# Design review: a nanobody against HypA

The target was hydrogenase maturation factor HypA from Chrysiogenaceae.

Target sequence: MHEFSLIQNLLQQCEYHAEQAGSHKVLAIHVSIGMMAGVEPELFKRAYDTFRQQTVCSDAELEIHWQPLELFCLQCASLTSLHEPRYSCQQCGSTSVRVEKGEDILLMRLEME

Starting nanobody, numbered sequentially along the chain: EVQLAESGGGLVEPGGSLRLSCAASGRTFDIFLMGWGRQAPGKQRELVATIFIDGKTYYVDSVKGRFTISRDNAKNTVYLQMNSLKPEDTAVYYCNAGLLGAISPSGLSWGQGTQVTVSS

Computed backbone of the complex, before any changes:
Amino acid sequence: MHEFSLIQNLLQQCEYHAEQAGSHKVLAIHVSIGMMAGVEPELFKRAYDTFRQQTVCSDAELEIHWQPLELFCLQCASLTSLHEPRYSCQQCGSTSVRVEKGEDILLMRLEME
Amino acid sequence: EVQLAESGGGLVEPGGSLRLSCAASGRTFDIFLMGWGRQAPGKQRELVATIFIDGKTYYVDSVKGRFTISRDNAKNTVYLQMNSLKPEDTAVYYCNAGLLGAISPSGLSWGQGTQVTVSS
Repeated sequence: MHEFSLIQNLLQQCEYHAEQAGSHKVLAIHVSIGMMAGVEPELFKRAYDTFRQQTVCSDAELEIHWQPLELFCLQCASLTSLHEPRYSCQQCGSTSVRVEKGEDILLMRLEME
Repeated sequence: EVQLAESGGGLVEPGGSLRLSCAASGRTFDIFLMGWGRQAPGKQRELVATIFIDGKTYYVDSVKGRFTISRDNAKNTVYLQMNSLKPEDTAVYYCNAGLLGAISPSGLSWGQGTQVTVSS
């Protein structure tokens, strides 16, 4: 159910961009899925395939870009990229970190006719 | 940045009505959607209603036909008209705003919340 709400948002943004560009057909959609976004890419793709029919995206290829967790350490200023849910600096061990990437799903780019 | 200010919560009897308001200020030009979420005690926050910049709306099934979201574009304000309230609607209601490009709920800006209590 959560994937369906996310797909509805995605499709509404695609429609908005197409309308603003005067286009009636989207060719490709580039989406970043953060590893900590709580969404499985295969389920997201399946939901997209279900709901894209009869939209400007009906023939659009969905390209999913997996985004690992990226942390900026507030103690030592190191940037850490992780493929596991560890919210600590890998250089100094501090848990005083800011999440830079990996928690969101973002519309990165659209290709349109 | 977008700042969100909610109002309109309170205590109401079952079957009653409330109207929540949320005003957006700050970086409002990029707002693609506004909406409401709620969090009942011991539960995860759930999205309740969303209104997109073009006026299209979305509701979670549990509130369809009872809640109406609307928007005053001139004031950057969103409203949630809540009718036929049930005890199950008791929650802290949070206004949200999503910028163009952000798809997941973690990319939403959220207000501080307003308590709605439905009890006799």

All structures and binding outcomes here were predicted by computation, and none was measured.

## 1. F29->S/A102->T

The predicted effect of F29->S/A102->T was stronger binding than in the starting design. In CDR3, T102 kept alanine's backbone hydrogen bonds to target N9 and Q13 and took over packing against target L106 from binder I103. CDR1 position 29 had no stable contact before or after, but neither substitution was tested alone. Both were carried forward in the current lead.

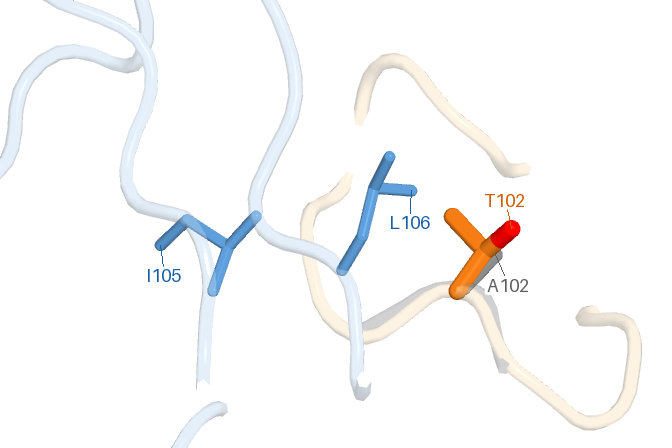
A102->T near target I105 and L106, with the old side chain gray, the new one orange and target residues blue. Each close-up shows one of several predicted models, with close polar atoms joined by dashes; the text follows the consensus of the predictions, so the two can differ.

## 2. F32->Y

After F32->Y, the binder was predicted to bind more loosely than the current lead. In CDR1, F32 had rested against target Q12, Q13 and Y16. The tyrosine variant could not be placed reliably, so a poorly accommodated hydroxyl was only a possible explanation. F32 stayed.

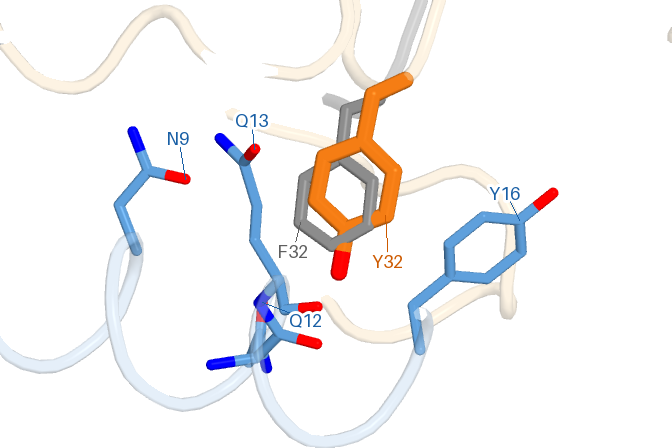
F32->Y with target N9, Q12, Q13 and Y16.

## 3. L33->Q

Predicted affinity was compromised by L33->Q. CDR1 L33 had only grazed target N9. Glutamine formed a hydrogen bond to it, but binder T102 lost its backbone bond to the same residue, and binder Y58 left target F4. The new bond may have competed with a more useful one, and leucine was kept.

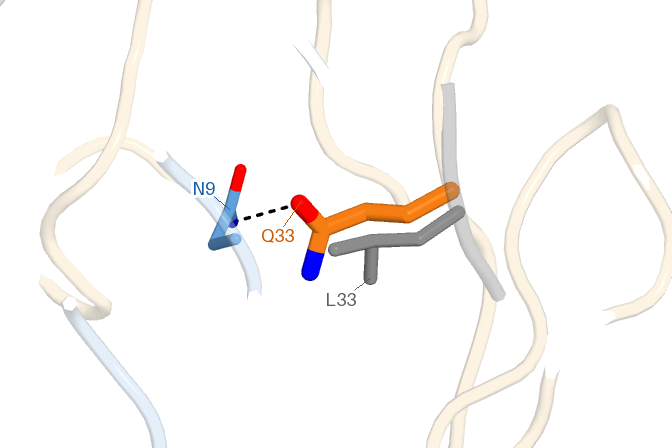
L33->Q beside target N9.

## 4. L99->D

L99->D was expected to make binding neither stronger nor weaker. Both side chains at this CDR3 position only brushed target Q13, which may explain why a charge was tolerated. Packing against target L106 passed from binder T102 to I103, and binder S104 lost its packing against target D104. The substitution was not adopted.

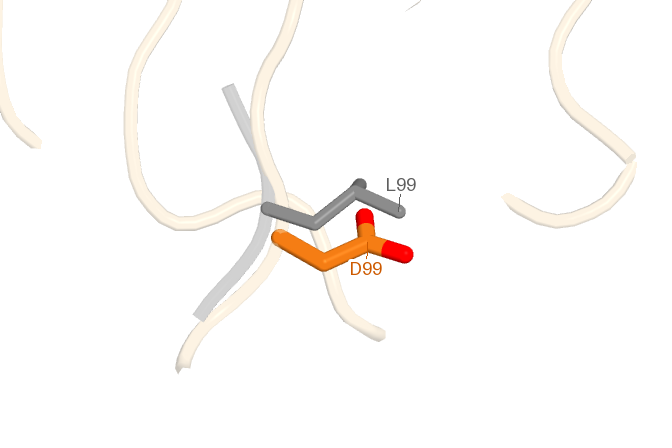
L99->D, with no target residue near enough to draw.

## 5. I103->V/G107->Q

Relative to the current lead, I103->V/G107->Q left the predicted association about the same. In CDR3, the smaller V103 kept its backbone bonds and its packing against target L6, L10 and I105, but no longer packed against target N9, Q13 or L107. Binder Q107 gained packing against target D104 and a bond to the target I105 backbone, while binder S104 lost its backbone pairing there. Gains and losses may have cancelled, and neither substitution was kept.

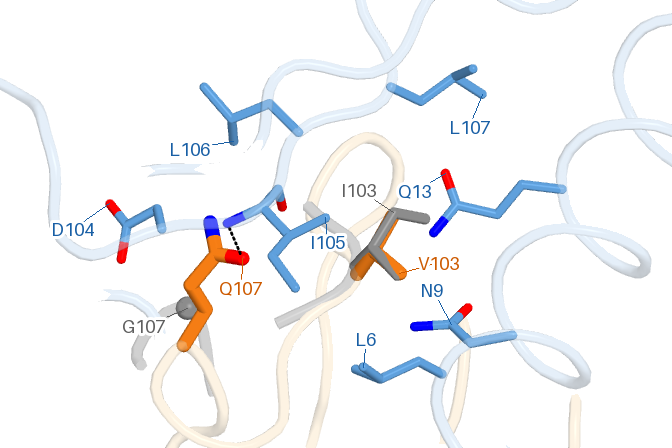
I103->V/G107->Q with target L6, N9, Q13 and D104 through L107.

## 6. L33->M/G107->V

The computed effect of L33->M/G107->V was weaker binding. M33, like leucine, scarcely reached target N9. V107 settled against target D104, which glycine had only skimmed, and binder I103 gained target L106. These contacts did not explain the decline, and the pair was dropped.

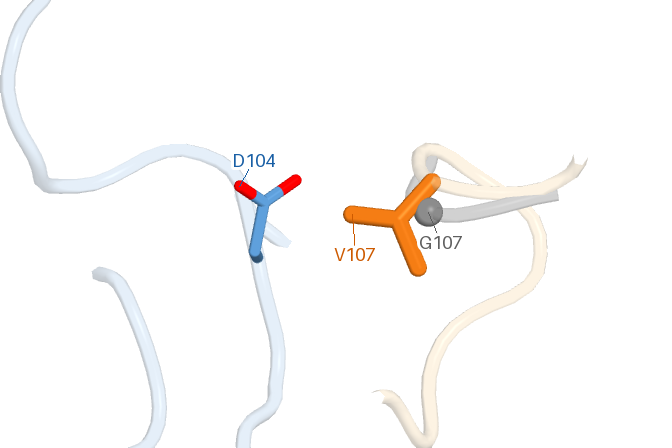
G107->V beside target D104.

## 7. G98->Q

After G98->Q, the binder was predicted to bind much as before. Glycine at this CDR3 position had made no lasting contact, whereas glutamine hydrogen-bonded to target N9. However, binder F52, Y58 and L100 lost packing against target N9, F4 and Q13, respectively, which plausibly offset the bond. The current lead was unchanged.

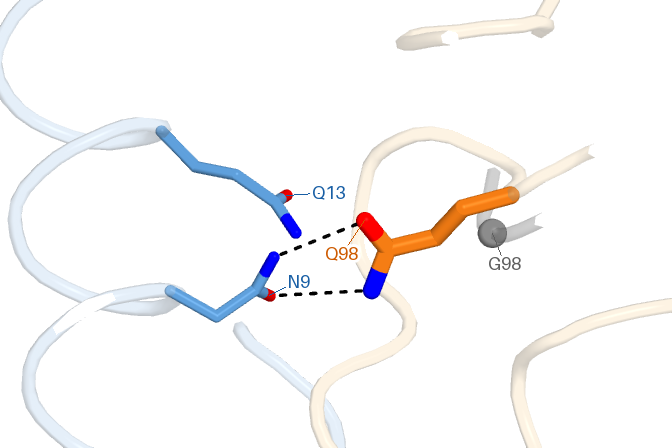
G98->Q with target N9 and Q13.

## 8. D54->K

Predicted affinity improved with D54->K. In CDR2, aspartate had made only glancing contact with target Q12. Lysine formed a salt bridge with target E19, and binder K56 gained packing against target Q12. Either the new ion pair or the removal of a negative charge near E19 could have helped. This variant became the current lead.

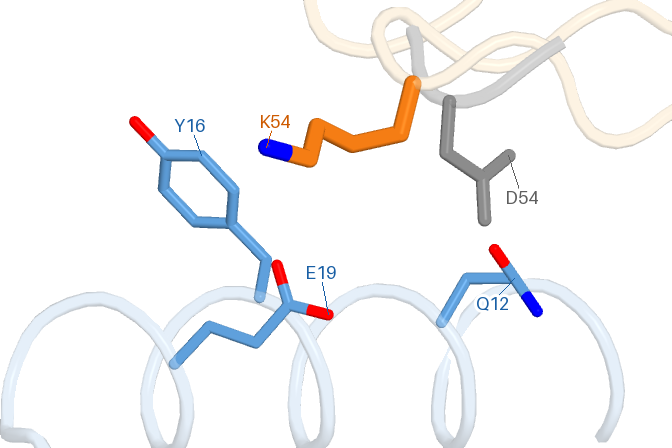
D54->K with target Q12, Y16 and E19.

## 9. K54->N

K54->N was expected to make little difference to binding. Asparagine exchanged the salt bridge to target E19 for a hydrogen bond to target Q12. The previous step's gain therefore seemed not to require a positive charge: losing the aspartate, or making either polar contact, may have sufficed. K54 remained.

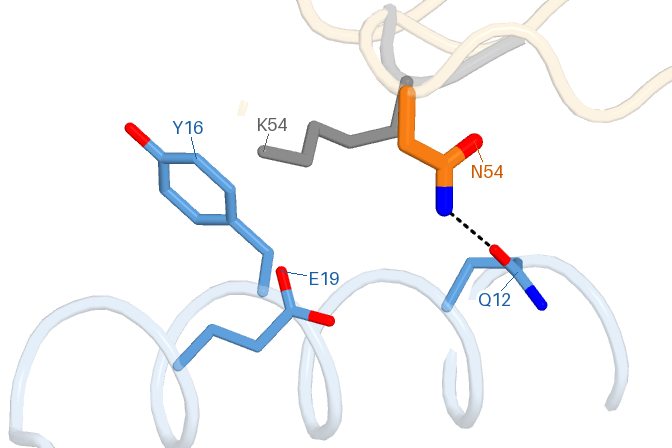
K54->N with target Q12, Y16 and E19.

## 10. Y58->K

Compared with the current lead, Y58->K weakened the modelled association. The CDR2 tyrosine had lain against target F4, whereas lysine only grazed target Q8. Binder K54 gained packing against target Y16, but binder K56 lost target Q12. A flexible, charged chain was probably a poor replacement for ring-to-ring contact, and Y58 was retained.

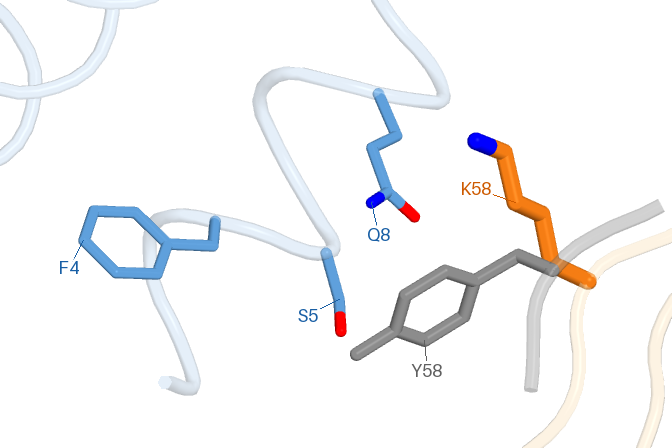
Y58->K with target F4, S5 and Q8.

## 11. I53->P

The predicted effect of I53->P was tighter binding. CDR2 I53 had packed against target Y16, while proline made no persistent target contact. Binder K56, however, gained a hydrogen bond to target Q8. Proline restricts the backbone and may have favored a useful loop shape, although the contacts could not establish that. P53 joined the current lead.

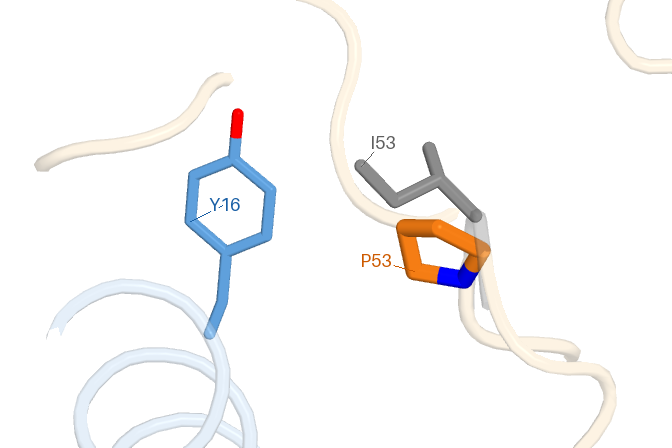
I53->P near target Y16.

## 12. S104->L

With S104->L, the binder was predicted to hold the target more loosely. CDR3 S104 had bonded to the target I105 backbone through both its own backbone and its hydroxyl. Leucine kept the backbone pairing and reached target L6 and A37, but could not replace the hydroxyl bond. Binder P105 also left target L6, and binder S106 and K56 lost bonds to target E103 and Q8, respectively. The added hydrophobic contact apparently did not repay those losses, so serine stayed.

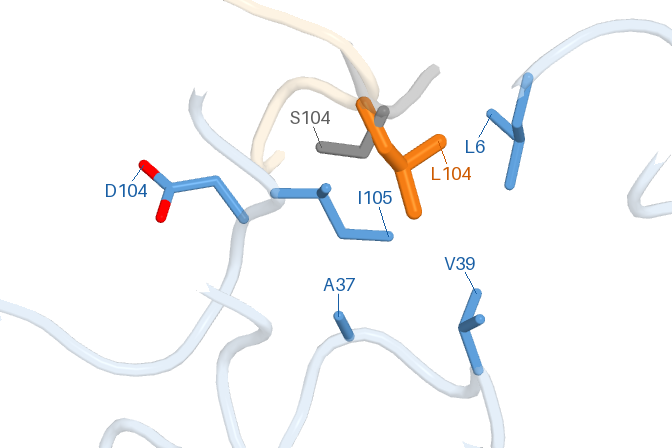
S104->L with target L6, A37, V39, D104 and I105.

## 13. F32->T

Computed affinity was compromised by F32->T. Threonine lost the ring's contacts with target Q12, Q13 and Y16, and the binder shifted. Binder F52 and P53 moved onto target Y16, while the salt bridge from binder K54 to target E19 broke. Together with the tyrosine result, this suggested that the site favored a large, fully nonpolar ring. F32 was kept.

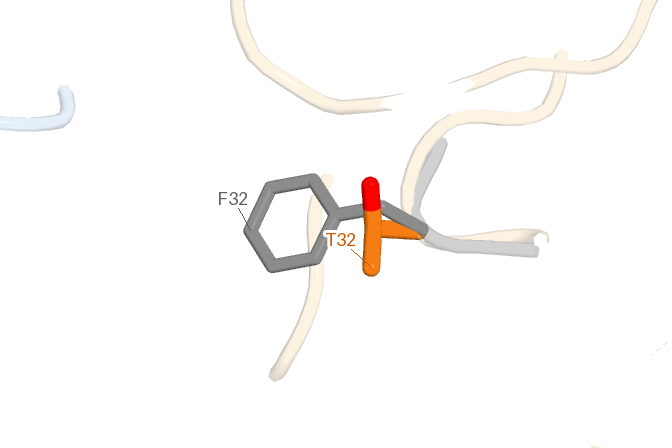
F32->T, with the old binder laid onto the new pose and no target residue near enough to draw.

## 14. G101->V/P105->V

G101->V/P105->V was expected to make binding far weaker. In CDR3, V101 preserved glycine's backbone bonds to target Q13 and L107, while V105 only brushed target H2 and L6, where proline had packed against L6. Binder L100 lost target H17, and binder K56 lost its bond to target Q8. These modest changes did not account for so large a drop. Loop strain from either valine was possible, and both were discarded.

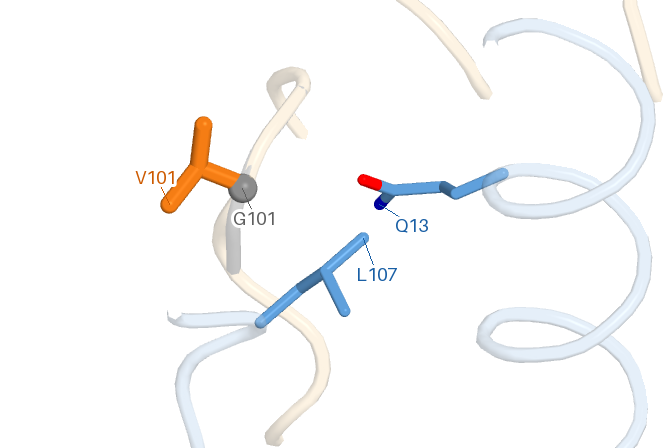
G101->V with target Q13 and L107.

## 15. L108->F

Relative to the current lead, L108->F strengthened the predicted association. CDR3 L108 had no stable target contact, and phenylalanine only just reached target N9, so the benefit was probably indirect. Binder G107 gained a backbone hydrogen bond to target D104, and binder I103 took over target L106 from binder T102. Binder S104 and P105 lost packing against target D104 and L6, respectively. F108 was carried forward.

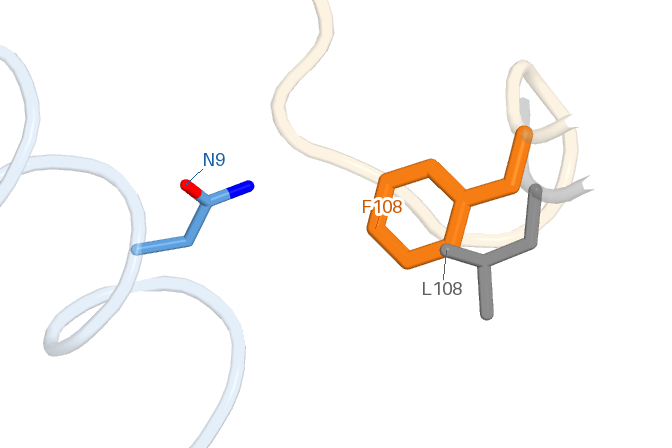
L108->F near target N9.

## 16. I103->T

The predicted effect of I103->T was much weaker binding. Isoleucine had bridged L6, N9 and L10 on the target helix and I105, L106 and L107 on the target strand. The variant had no dependable pose, so its contacts were unknown. Valine, similar in size to threonine, had been tolerated alongside G107->Q, which pointed tentatively to the cost of a hydroxyl in a hydrophobic site. I103 stayed.

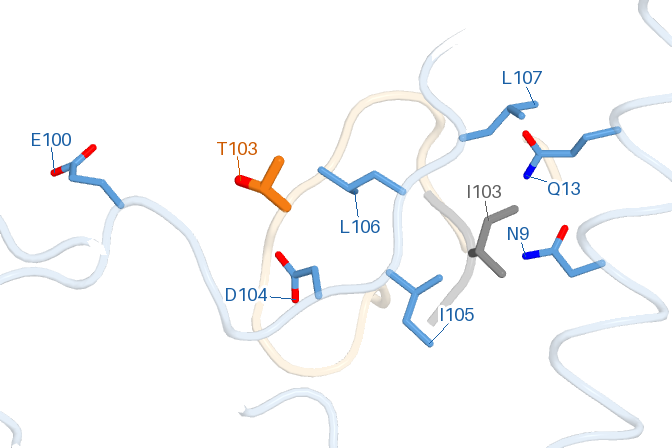
I103->T laid onto the earlier design's pose, with target N9, Q13, E100 and D104 through L107.

## The final design and what the target favored

The best design carried F29->S/I53->P/D54->K/A102->T/L108->F. It had a confidently modelled interface and was predicted to bind far better than the start.

Final sequence: EVQLAESGGGLVEPGGSLRLSCAASGRTSDIFLMGWGRQAPGKQRELVATIFPKGKTYYVDSVKGRFTISRDNAKNTVYLQMNSLKPEDTAVYYCNAGLLGTISPSGFSWGQGTQVTVSS

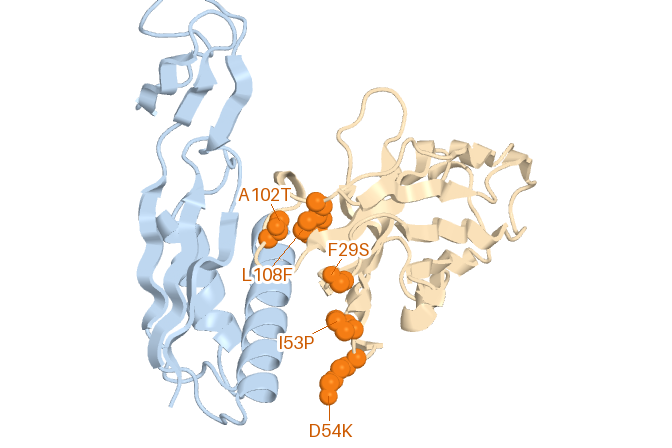
The final complex, with the target pale blue, the binder pale orange and side chains that differ from the start as orange spheres.

The predictions favored a CDR3 that paired its backbone with target I105 and L107 through binder G101, I103 and S104. They preferred an aliphatic side chain at binder position 103, between the target's helix and strand, and a small hydrogen-bonding serine at 104. Along the target helix, binder F32, F52, Y58 and L100 supplied much of the packing, with phenylalanine preferred at 32 and tyrosine at 58. Lysine or asparagine suited binder position 54 better than aspartate, and binder P53 and F108 helped despite little direct contact.

The predictions disfavored polar replacements at binder positions 32 and 103, glutamine at 33, lysine at 58 and leucine at 104, as well as the pairs L33->M/G107->V and especially G101->V/P105->V. New hydrogen bonds to target N9 brought no predicted gain when existing contacts were lost with them.